A minibinder against a gamma-glutamylcyclotransferase AIG2-like domain

The surface we are covering is made of a short helix, the loop that follows it and some neighbouring strands, a mix of hydrophobic side chains, charges and accessible backbone. It belongs to a gamma-glutamylcyclotransferase AIG2-like domain-containing protein from the Parcubacteria group. Our binder is a helical protein of 92 residues. The structures and outcomes we discuss are all computed, judged at the modelled interface, and none is measured.

Here is the target: MSYFAYGSNMDVEQLKERFKKISDTKFLVVGVALLPKYSLKFNKKSKDGSGKANIVYDQKSEVEGIIFEMTDEQLKVLDDEEVGYHRENIAVNLQKQSTQVITYIADINNLCDGLFPTEKYLGRIKKGARDFKLSRSYQEKLNSFKTR

And here is the starting design, our initial running best: MRKVRDKREAVRMSREQLAKFMGEKLSDEILDAIVKQGLRYIEGGNPDAEIPDDELIADLFNVFLRYIRKAPGLTLEEAHALQDRMIEDLEK

Co-folded model of the target and the binder:
């Protein structure tokens, strides 16, 4: 199953830690993918009041992320970790080819204005962006987000 | 876009824009439920956080259209096209 990560799961070390307790801990990195007409927001409210990553339609923007191949067991672990999100199918561009992937979208009831990510949380996204060499302009955009 | 001084005014403006494009297709009860979703969206966050007005309006349209897709049955493509038209109209 192809999974598109745009948030802290781009930090592979966090992802590995989440699979520590299951038998199938290996996952395949497929590559960098682009999601046109979406914008990265931090408008999903967490229990500590900080903002977590979400993607919203925005004709003028593009989200960059990573495709992983995952088993059903691994996706079940992610379902449990992604409290307040649900799975959706979405089309992303991998090497200029459109492909269908699953991703996590924040539940409408967990969306809130006026939130900011923590430095630690945003740092995981920045680390993934650096490690996978997301575009310079996208990394500059990540650096421009305010934190709390 | 004109400056929004009050986030509740942004909710009212977003409702007015939605009603302009879909008013005949949405009952007053559904419009009131949509406004409730917008009010919930602006509550609970940092009231002093300054968010650009155009971003707040676009975020409210996103919330409204996600709600409508569940209730009156817009497709994702229809919701995105509607959001684009509502934003374009406000920028005139």
């Amino acid at each position: 199953m192809s999974y598109f990560a745009y948030g802290s799961n781009m930090d592979v070390e966090q992802l590995k830690e989440r699979f520590k307790k299951i038998s199938d801990t290996k996952f395949l990195v497929v590559g960098v993918a682009l999601l046109p007409k979406y914008s990265l927001k931090f408008n999903k409210k967490s229990k500590d009041g900080s903002g977590k990553a979400n993607i919203v339609y925005d004709q003028k923007s593009e989200v960059e992320g990573i495709i992983f191949e995952m088993t059903d067991e691994q996706l079940k672990v992610l379902d449990d970790e992604e409290v307040g999100y649900h799975r959706e199918n979405i089309a992303v561009n991998l090497q200029k080819q459109s492909t269908q992937v699953i991703t996590y979208i924040a539940d409408i009831n967990n969306l809130c204005d006026g939130l900011f990510p923590t430095e630690k949380y945003l740092g995981r996204i920045k680390k993934g962006a650096r490690d996978f060499k997301l575009s310079r302009s996208y990394q500059e955009k990540l650096n421009s987000f305010k934190t709390r | 876009m004109r400056k929004v001084r009050d986030k509740r005014e942004a909710v009212r403006m977003s409702r007015e824009q939605l009603a302009k494009f879909m008013g005949e297709k949405l009952s007053d009860e559904i419009l009131d439920a949509i406004v409730k979703q917008g009010l919930r969206y602006i509550e609970g966050g940092n009231p002093d956080a300054e968010i650009p007005d155009d971003e707040l309006i676009a975020d409210l349209f996103n919330v409204f259209l996600r709600y409508i897709r569940k209730a009156p049955g817009l497709t994702l493509e229809e919701a995105h096209a509607l959001q684009d038209r509502m934003i374009e109209d406000l920028e005139k």

The binder's second helix and the loop after it lie along the target's Asn109 to Phe116. Its third helix passes the target's Lys41, Val56 and Ile108, and its fourth reaches the target's Tyr57 and Gln59.

1. If Ala49Pro with Glu91Gly is tested, it should come out far behind the running best. The binder's Ala49 sits in a loop against the target's Gly114 and Phe116, while Glu91, in the fourth helix, only grazes the target's Lys60. The variant has no reliable bound pose. Proline may constrain the loop and glycine may fray the helix, but we cannot separate the two.

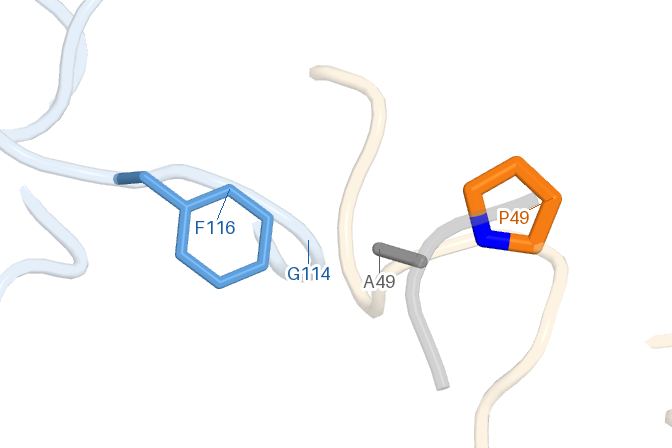
Ala49Pro is laid onto the earlier design's pose beside the target's Gly114 and Phe116, with the old side chain gray, the new one orange and target residues blue. Throughout, dashed lines are the polar contacts of just the one model drawn; the text follows the consensus of the predictions, so the two can differ.

2. For Gly44Glu with Asn62Leu, the predicted result is a large loss in binding relative to the running best. Gly44, in the binder's second helix, hydrogen-bonds through its backbone to the target's Lys45, and Asn62, in the third, rests on the target's Val56. Leucine might seem a natural partner for valine, yet the variant finds no convincing placement, and we have no new contacts to tell us why.

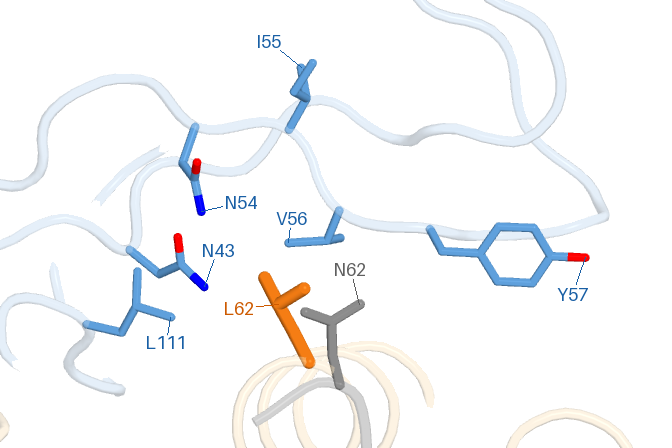
Asn62Leu is laid onto the earlier design's pose, near target residues including Val56 and Tyr57.

3. Think of Tyr41Trp as a severe downgrade to predicted binding. The binder's Tyr41, in the second helix, hydrogen-bonds to the target's Asn43, lies against its Leu111, Cys112 and Asp113, and pairs backbone to backbone with that aspartate. With tryptophan, the pose is no longer trustworthy. The larger ring lacks a hydroxyl, so I infer that this site needs tyrosine's shape, its hydrogen bond, or both.

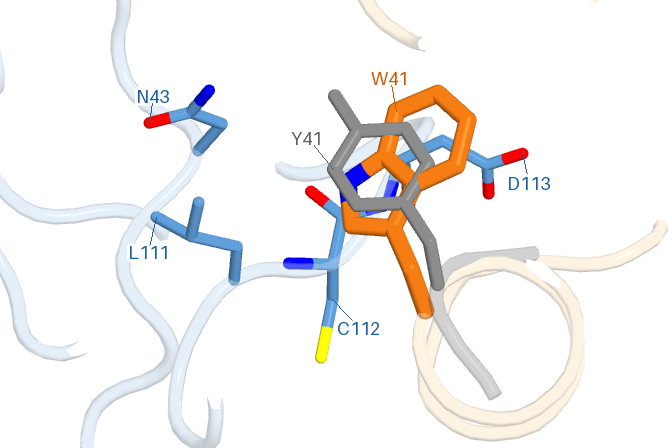
Tyr41Trp is shown with the target's Asn43, Leu111, Cys112 and Asp113.

4. The predicted affinity conferred by Arg12Glu with Ser14Ala exceeds that of the running best. Both positions are in the binder's first helix, and neither holds a steady contact with the target before or after. Elsewhere, the binder's Asn62 gains a hydrogen bond to the backbone of the target's Tyr57. The effect is presumably indirect, perhaps through the binder's fold or charge. We carry both changes forward.

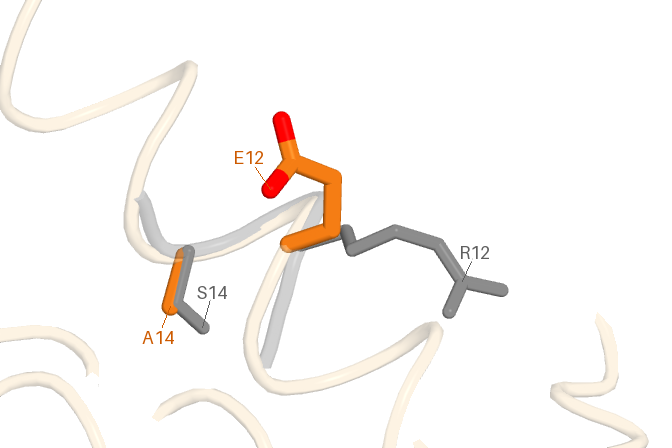
Arg12Glu and Ser14Ala are shown, with no target residue near enough to draw.

5. Put Ala49Asn with Asp84Ala to the test, and it should fall well behind the running best. The binder's Ala49 lies against the target's Gly114 and Phe116, and Asp84, in the fourth helix, hydrogen-bonds to the target's Tyr57 and touches both it and Gln59. No dependable pose emerges. We have put a larger, polar group beside a phenyl ring and removed a hydrogen-bond acceptor, and either could be responsible.

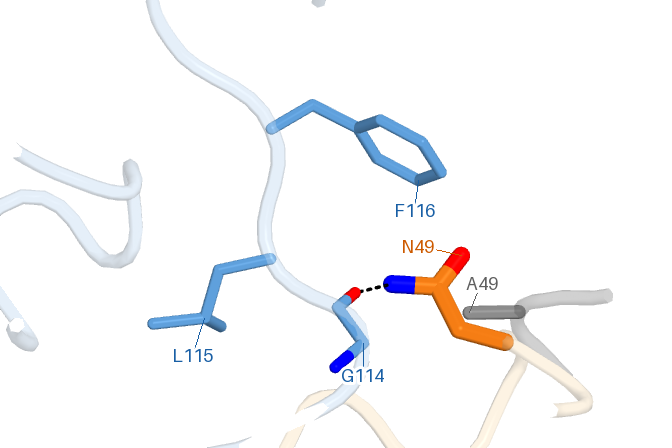
Ala49Asn is shown with the target's Gly114, Leu115 and Phe116.

6. When we examine Leu18Ile with Gly44Glu, the computed result is a gain in binding over the running best. Position 18, in the binder's first helix, has no steady target contact either way, and Glu44 keeps the backbone bond to the target's Lys45. Around it, the binder's Arg40 gains a hydrogen bond to the backbone of the target's Leu111, and Asn46 moves its backbone pairing from the target's Gly114 to Asp113, now resting on the glycine. The binder's Leu56 leaves that aspartate, and Asn62 loses its recent hydrogen bond.

We keep both changes, without knowing which helps. Since Glu44 is tolerated here, suspicion in variant 2 shifts toward Asn62Leu, although the background differs.

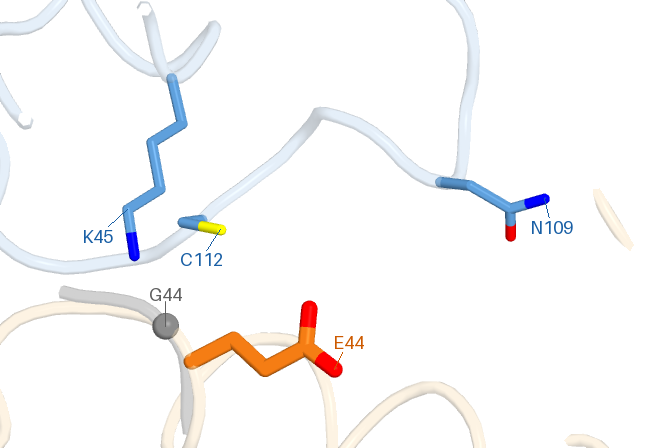
Gly44Glu is shown with the target's Lys45, Asn109 and Cys112.

7. Regard Val63Thr with Gln83Glu as a major downgrade to modelled binding. In the binder's third helix, threonine still meets the target's Ile108, but brings a hydroxyl to a hydrophobic contact. In the fourth, Gln83 hydrogen-bonds to the backbone of the target's Tyr57, whereas glutamate, which cannot donate to a carbonyl, merely leans on that residue. The binder's Arg40 also loses its bonds to the backbone of the target's Ile108 and Leu111, and Tyr41 its bond to the target's Asn43. Either change could be unsettling the wider interface.

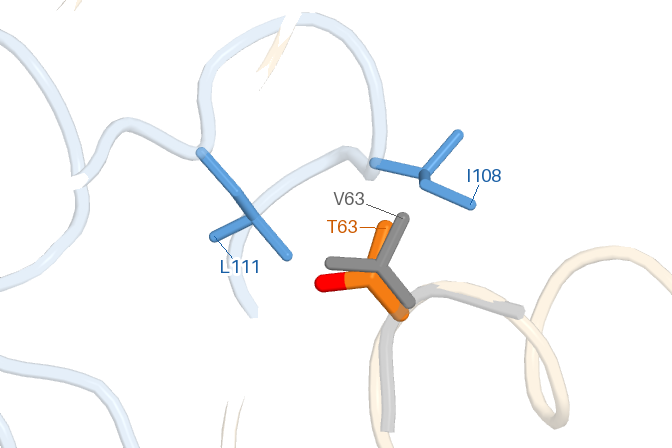
Val63Thr is shown with the target's Ile108 and Leu111.

8. The expected affinity with Pro72Val surpasses that of the running best. Neither proline nor valine at this spot in the binder's third helix makes steady contact with the target, so the contacts offer no explanation. Removing proline restores a backbone NH and may let the helix settle differently. Val72 is carried forward.

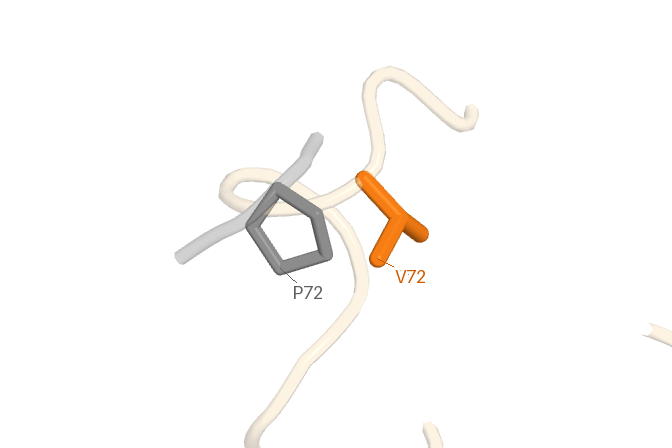
Pro72Val is shown, with no target residue within drawing range.

9. If Tyr41Ala with Asn46Val is tested, we expect it to trail the running best by a long way. Alanine removes the ring and hydroxyl that engage the target's Asn43 and Leu111 to Asp113. Valine puts a branched side chain into the binder's loop, where Asn46 pairs with the backbone of the target's Asp113 and touches Gly114. The pose becomes uncertain. That fits a need for tyrosine, although the loop change may contribute.

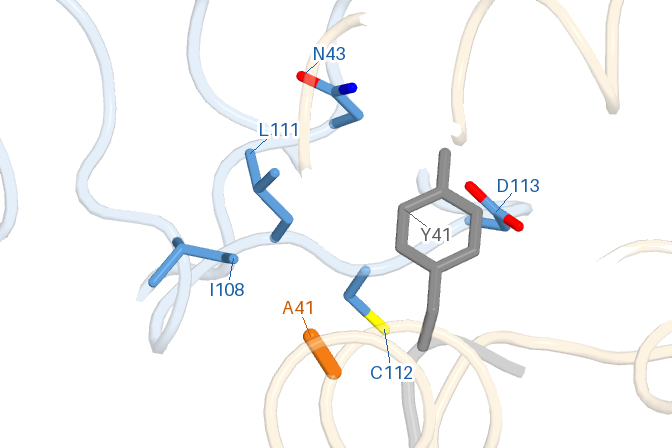
Tyr41Ala is shown with the target's Asn43, Ile108, Leu111, Cys112 and Asp113.

10. For Asp59Glu with His80Ser, the prediction is a steep loss in binding against the running best. Asp59, in the binder's third helix, forms a salt bridge with the target's Lys41 while sitting near the like-charged Asp113. His80, in the binder's fourth helix, rests on the target's Tyr57. The variant cannot be placed with confidence. A longer acid may fit poorly between those charges, or serine may be too small to cover the tyrosine.

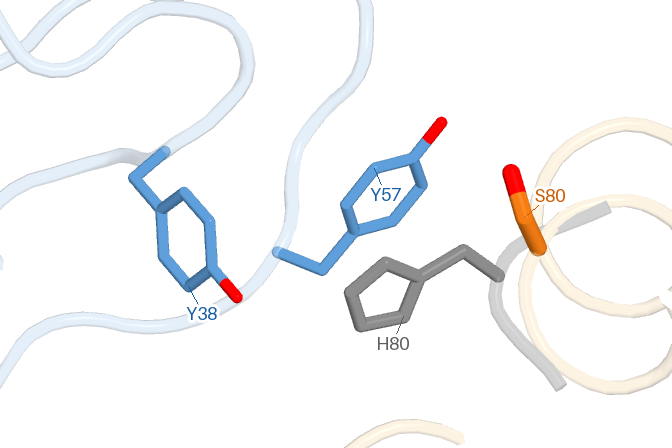
His80Ser is laid onto the earlier design's pose beside the target's Tyr38 and Tyr57.

11. Think of Tyr67Arg with Asp84Met as a downgrade to predicted binding. Tyr67, in the binder's third helix, lies against the target's Ile108, which arginine hardly reaches. Met84 keeps contact with the target's Gln59 but gives up both the hydrogen bond and the packing with Tyr57. New contacts from the binder's Gln37 to the target's Ile108, and from its Leu56 to the target's Asp113, apparently do not compensate.

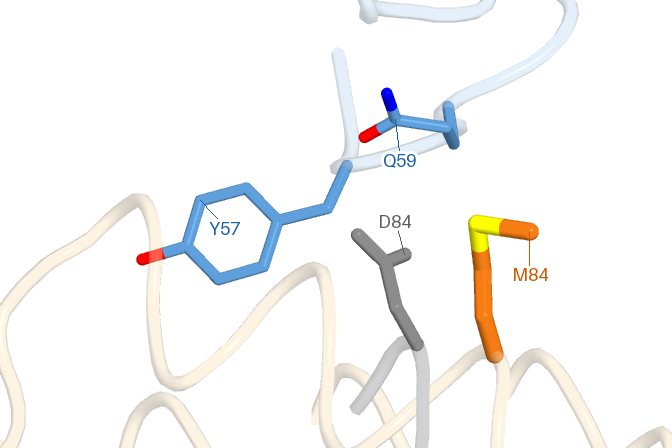
Asp84Met is shown with the target's Tyr57 and Gln59.

12. The computed affinity from Arg40Ile with Gly45Pro falls far short of the running best. Arg40, in the binder's second helix, hydrogen-bonds to the backbone of the target's Ile108, Asn109 and Leu111. Isoleucine has no side-chain donor and keeps no steady contact. Proline, like the glycine before it, only brushes the target's loop, but it stiffens the binder's own. The binder's Glu44 trades its backbone bond to the target's Lys45 for a salt bridge, Asn46 loses its pairing with the target's Asp113, and Ile51 leaves the target's Gly114. Both changes plausibly cost us.

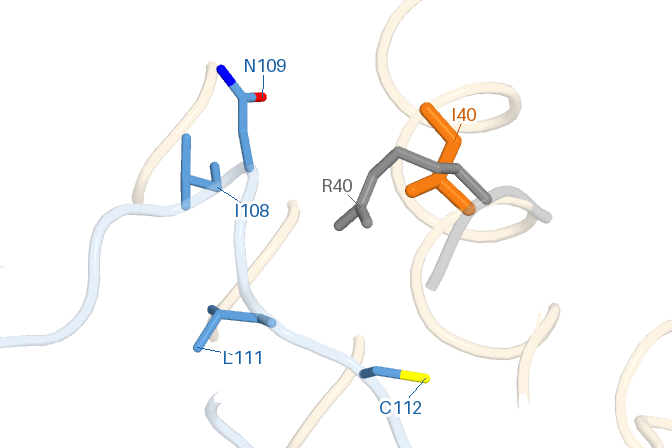
Arg40Ile is shown with the target's Ile108, Asn109, Leu111 and Cys112.

13. If we test Ile42Arg with Gly45Arg, it should finish far below the running best. The binder's Ile42, in the second helix, only grazes the target's Asp113, and Gly45 skims the same target loop. Arginines might be expected to welcome that acid, but no credible pose results. Perhaps they crowd the site, or the binder's turn needs glycine's flexibility.

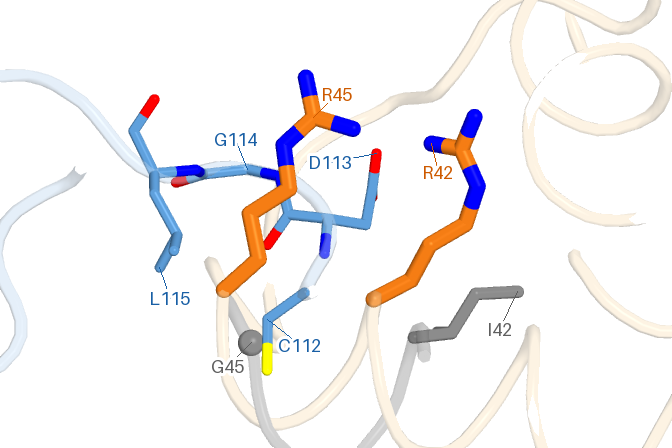
Gly45Arg and Ile42Arg are laid onto the earlier design's pose beside the target's Cys112, Asp113, Gly114 and Leu115.

14. With Tyr67Arg alone, the predicted binding is roughly at parity with the running best. Again arginine scarcely meets the target's Ile108, and again the binder's Gln37 moves against it, possibly making up for the ring. We keep tyrosine, and can now infer that the loss in variant 11 comes mainly from Asp84Met.

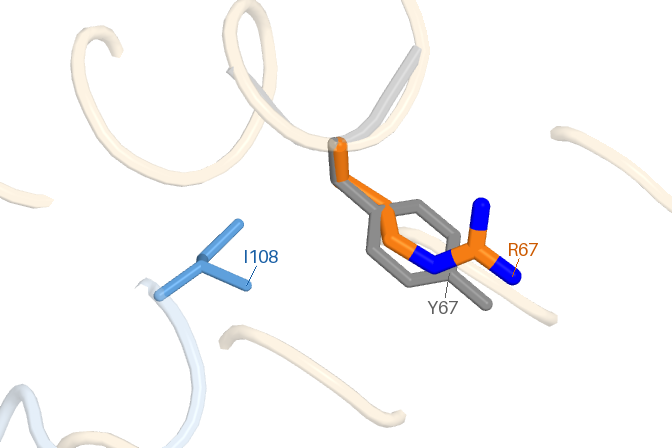
Tyr67Arg is shown with the target's Ile108.

15. Count Asp84Gln as a large downgrade to expected binding. Like methionine, glutamine still touches the target's Gln59 but loses its Tyr57. The binder's His80 gains contact with the target's Tyr38, while Ile51 slips off the target's Gly114. Glutamine can hydrogen-bond, so polarity alone seems insufficient; aspartate's short reach or its charge probably matters.

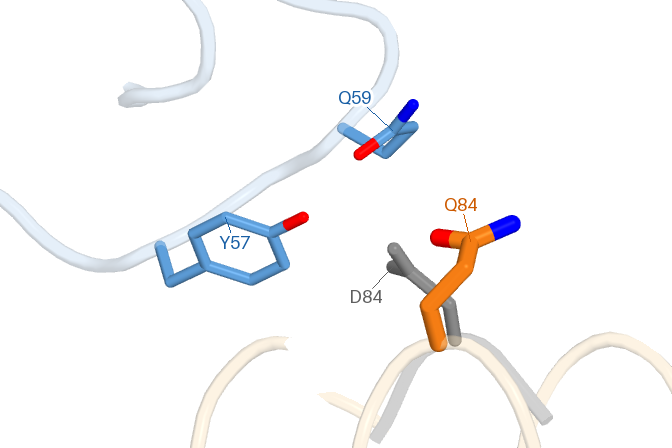
Asp84Gln is shown with the target's Tyr57 and Gln59.

16. The modelled affinity conferred by Glu55Arg with Asn62Ser lags far behind that of the running best. In the binder's third helix, arginine replaces a salt bridge to the target's Lys41 with a pair of neighbouring positive charges. Serine hardly reaches the target's Val56, and the binder's Ile51 loses the target's Gly114. Repulsion is a tempting explanation, but the lost packing may share the blame.

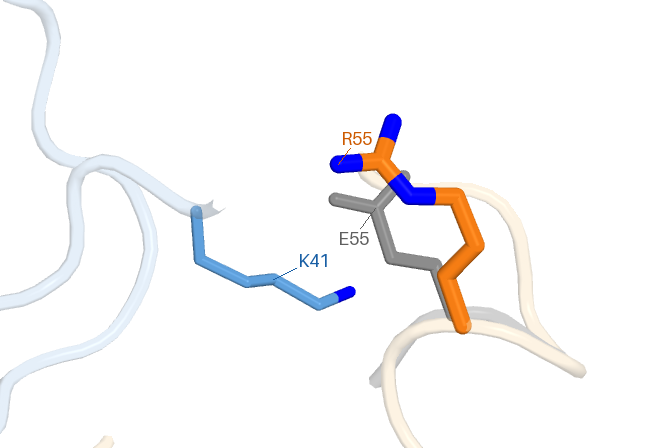
Glu55Arg is shown with the target's Lys41.

Our overall best is therefore variant 8, which carries Arg12Glu, Ser14Ala, Leu18Ile, Gly44Glu and Pro72Val. Its modelled interface is confident, and it is predicted to bind far better than the start.

Here is its sequence: MRKVRDKREAVEMAREQIAKFMGEKLSDEILDAIVKQGLRYIEEGNPDAEIPDDELIADLFNVFLRYIRKAVGLTLEEAHALQDRMIEDLEK

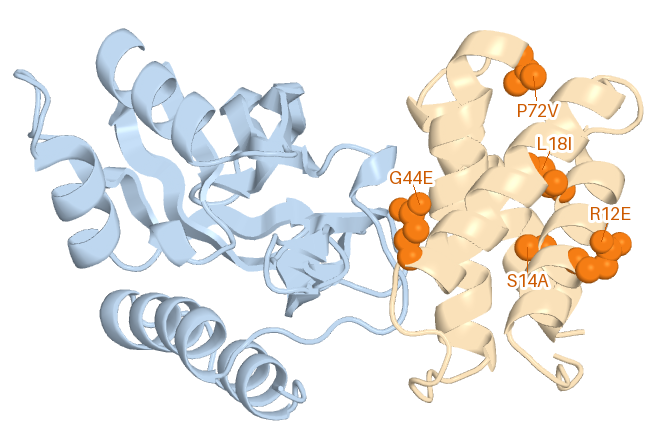
The whole final complex has the target in pale blue and the binder in pale orange, with side chains that differ from the start as orange spheres.

So what does this target want? The predictions favor preserving the contact residues and seeking gains around them, since Glu44 is the only retained change that steadily touches the target. Along the target's Ile108 to Phe116, they favor a binder with arginine at 40 to bond to the backbone, tyrosine at 41 to pack and reach the target's Asn43, and a loop keeping Gly45, Asn46 and a small Ala49. They also favor binder acids at 55 and 59 facing the target's Lys41, asparagine at 62 on its Val56, valine at 63 on its Ile108, and histidine at 80 and aspartate at 84 against its Tyr57. The binder's position 67 accepts arginine as well as tyrosine.

The clearest things to avoid, as modelled, are tryptophan at the binder's 41 and a longer, uncharged side chain at 84. The other preferences rest on paired changes and are more tentative, but they argue against proline or extra bulk in the binder's contact loop, and against a positive charge facing the target's Lys41.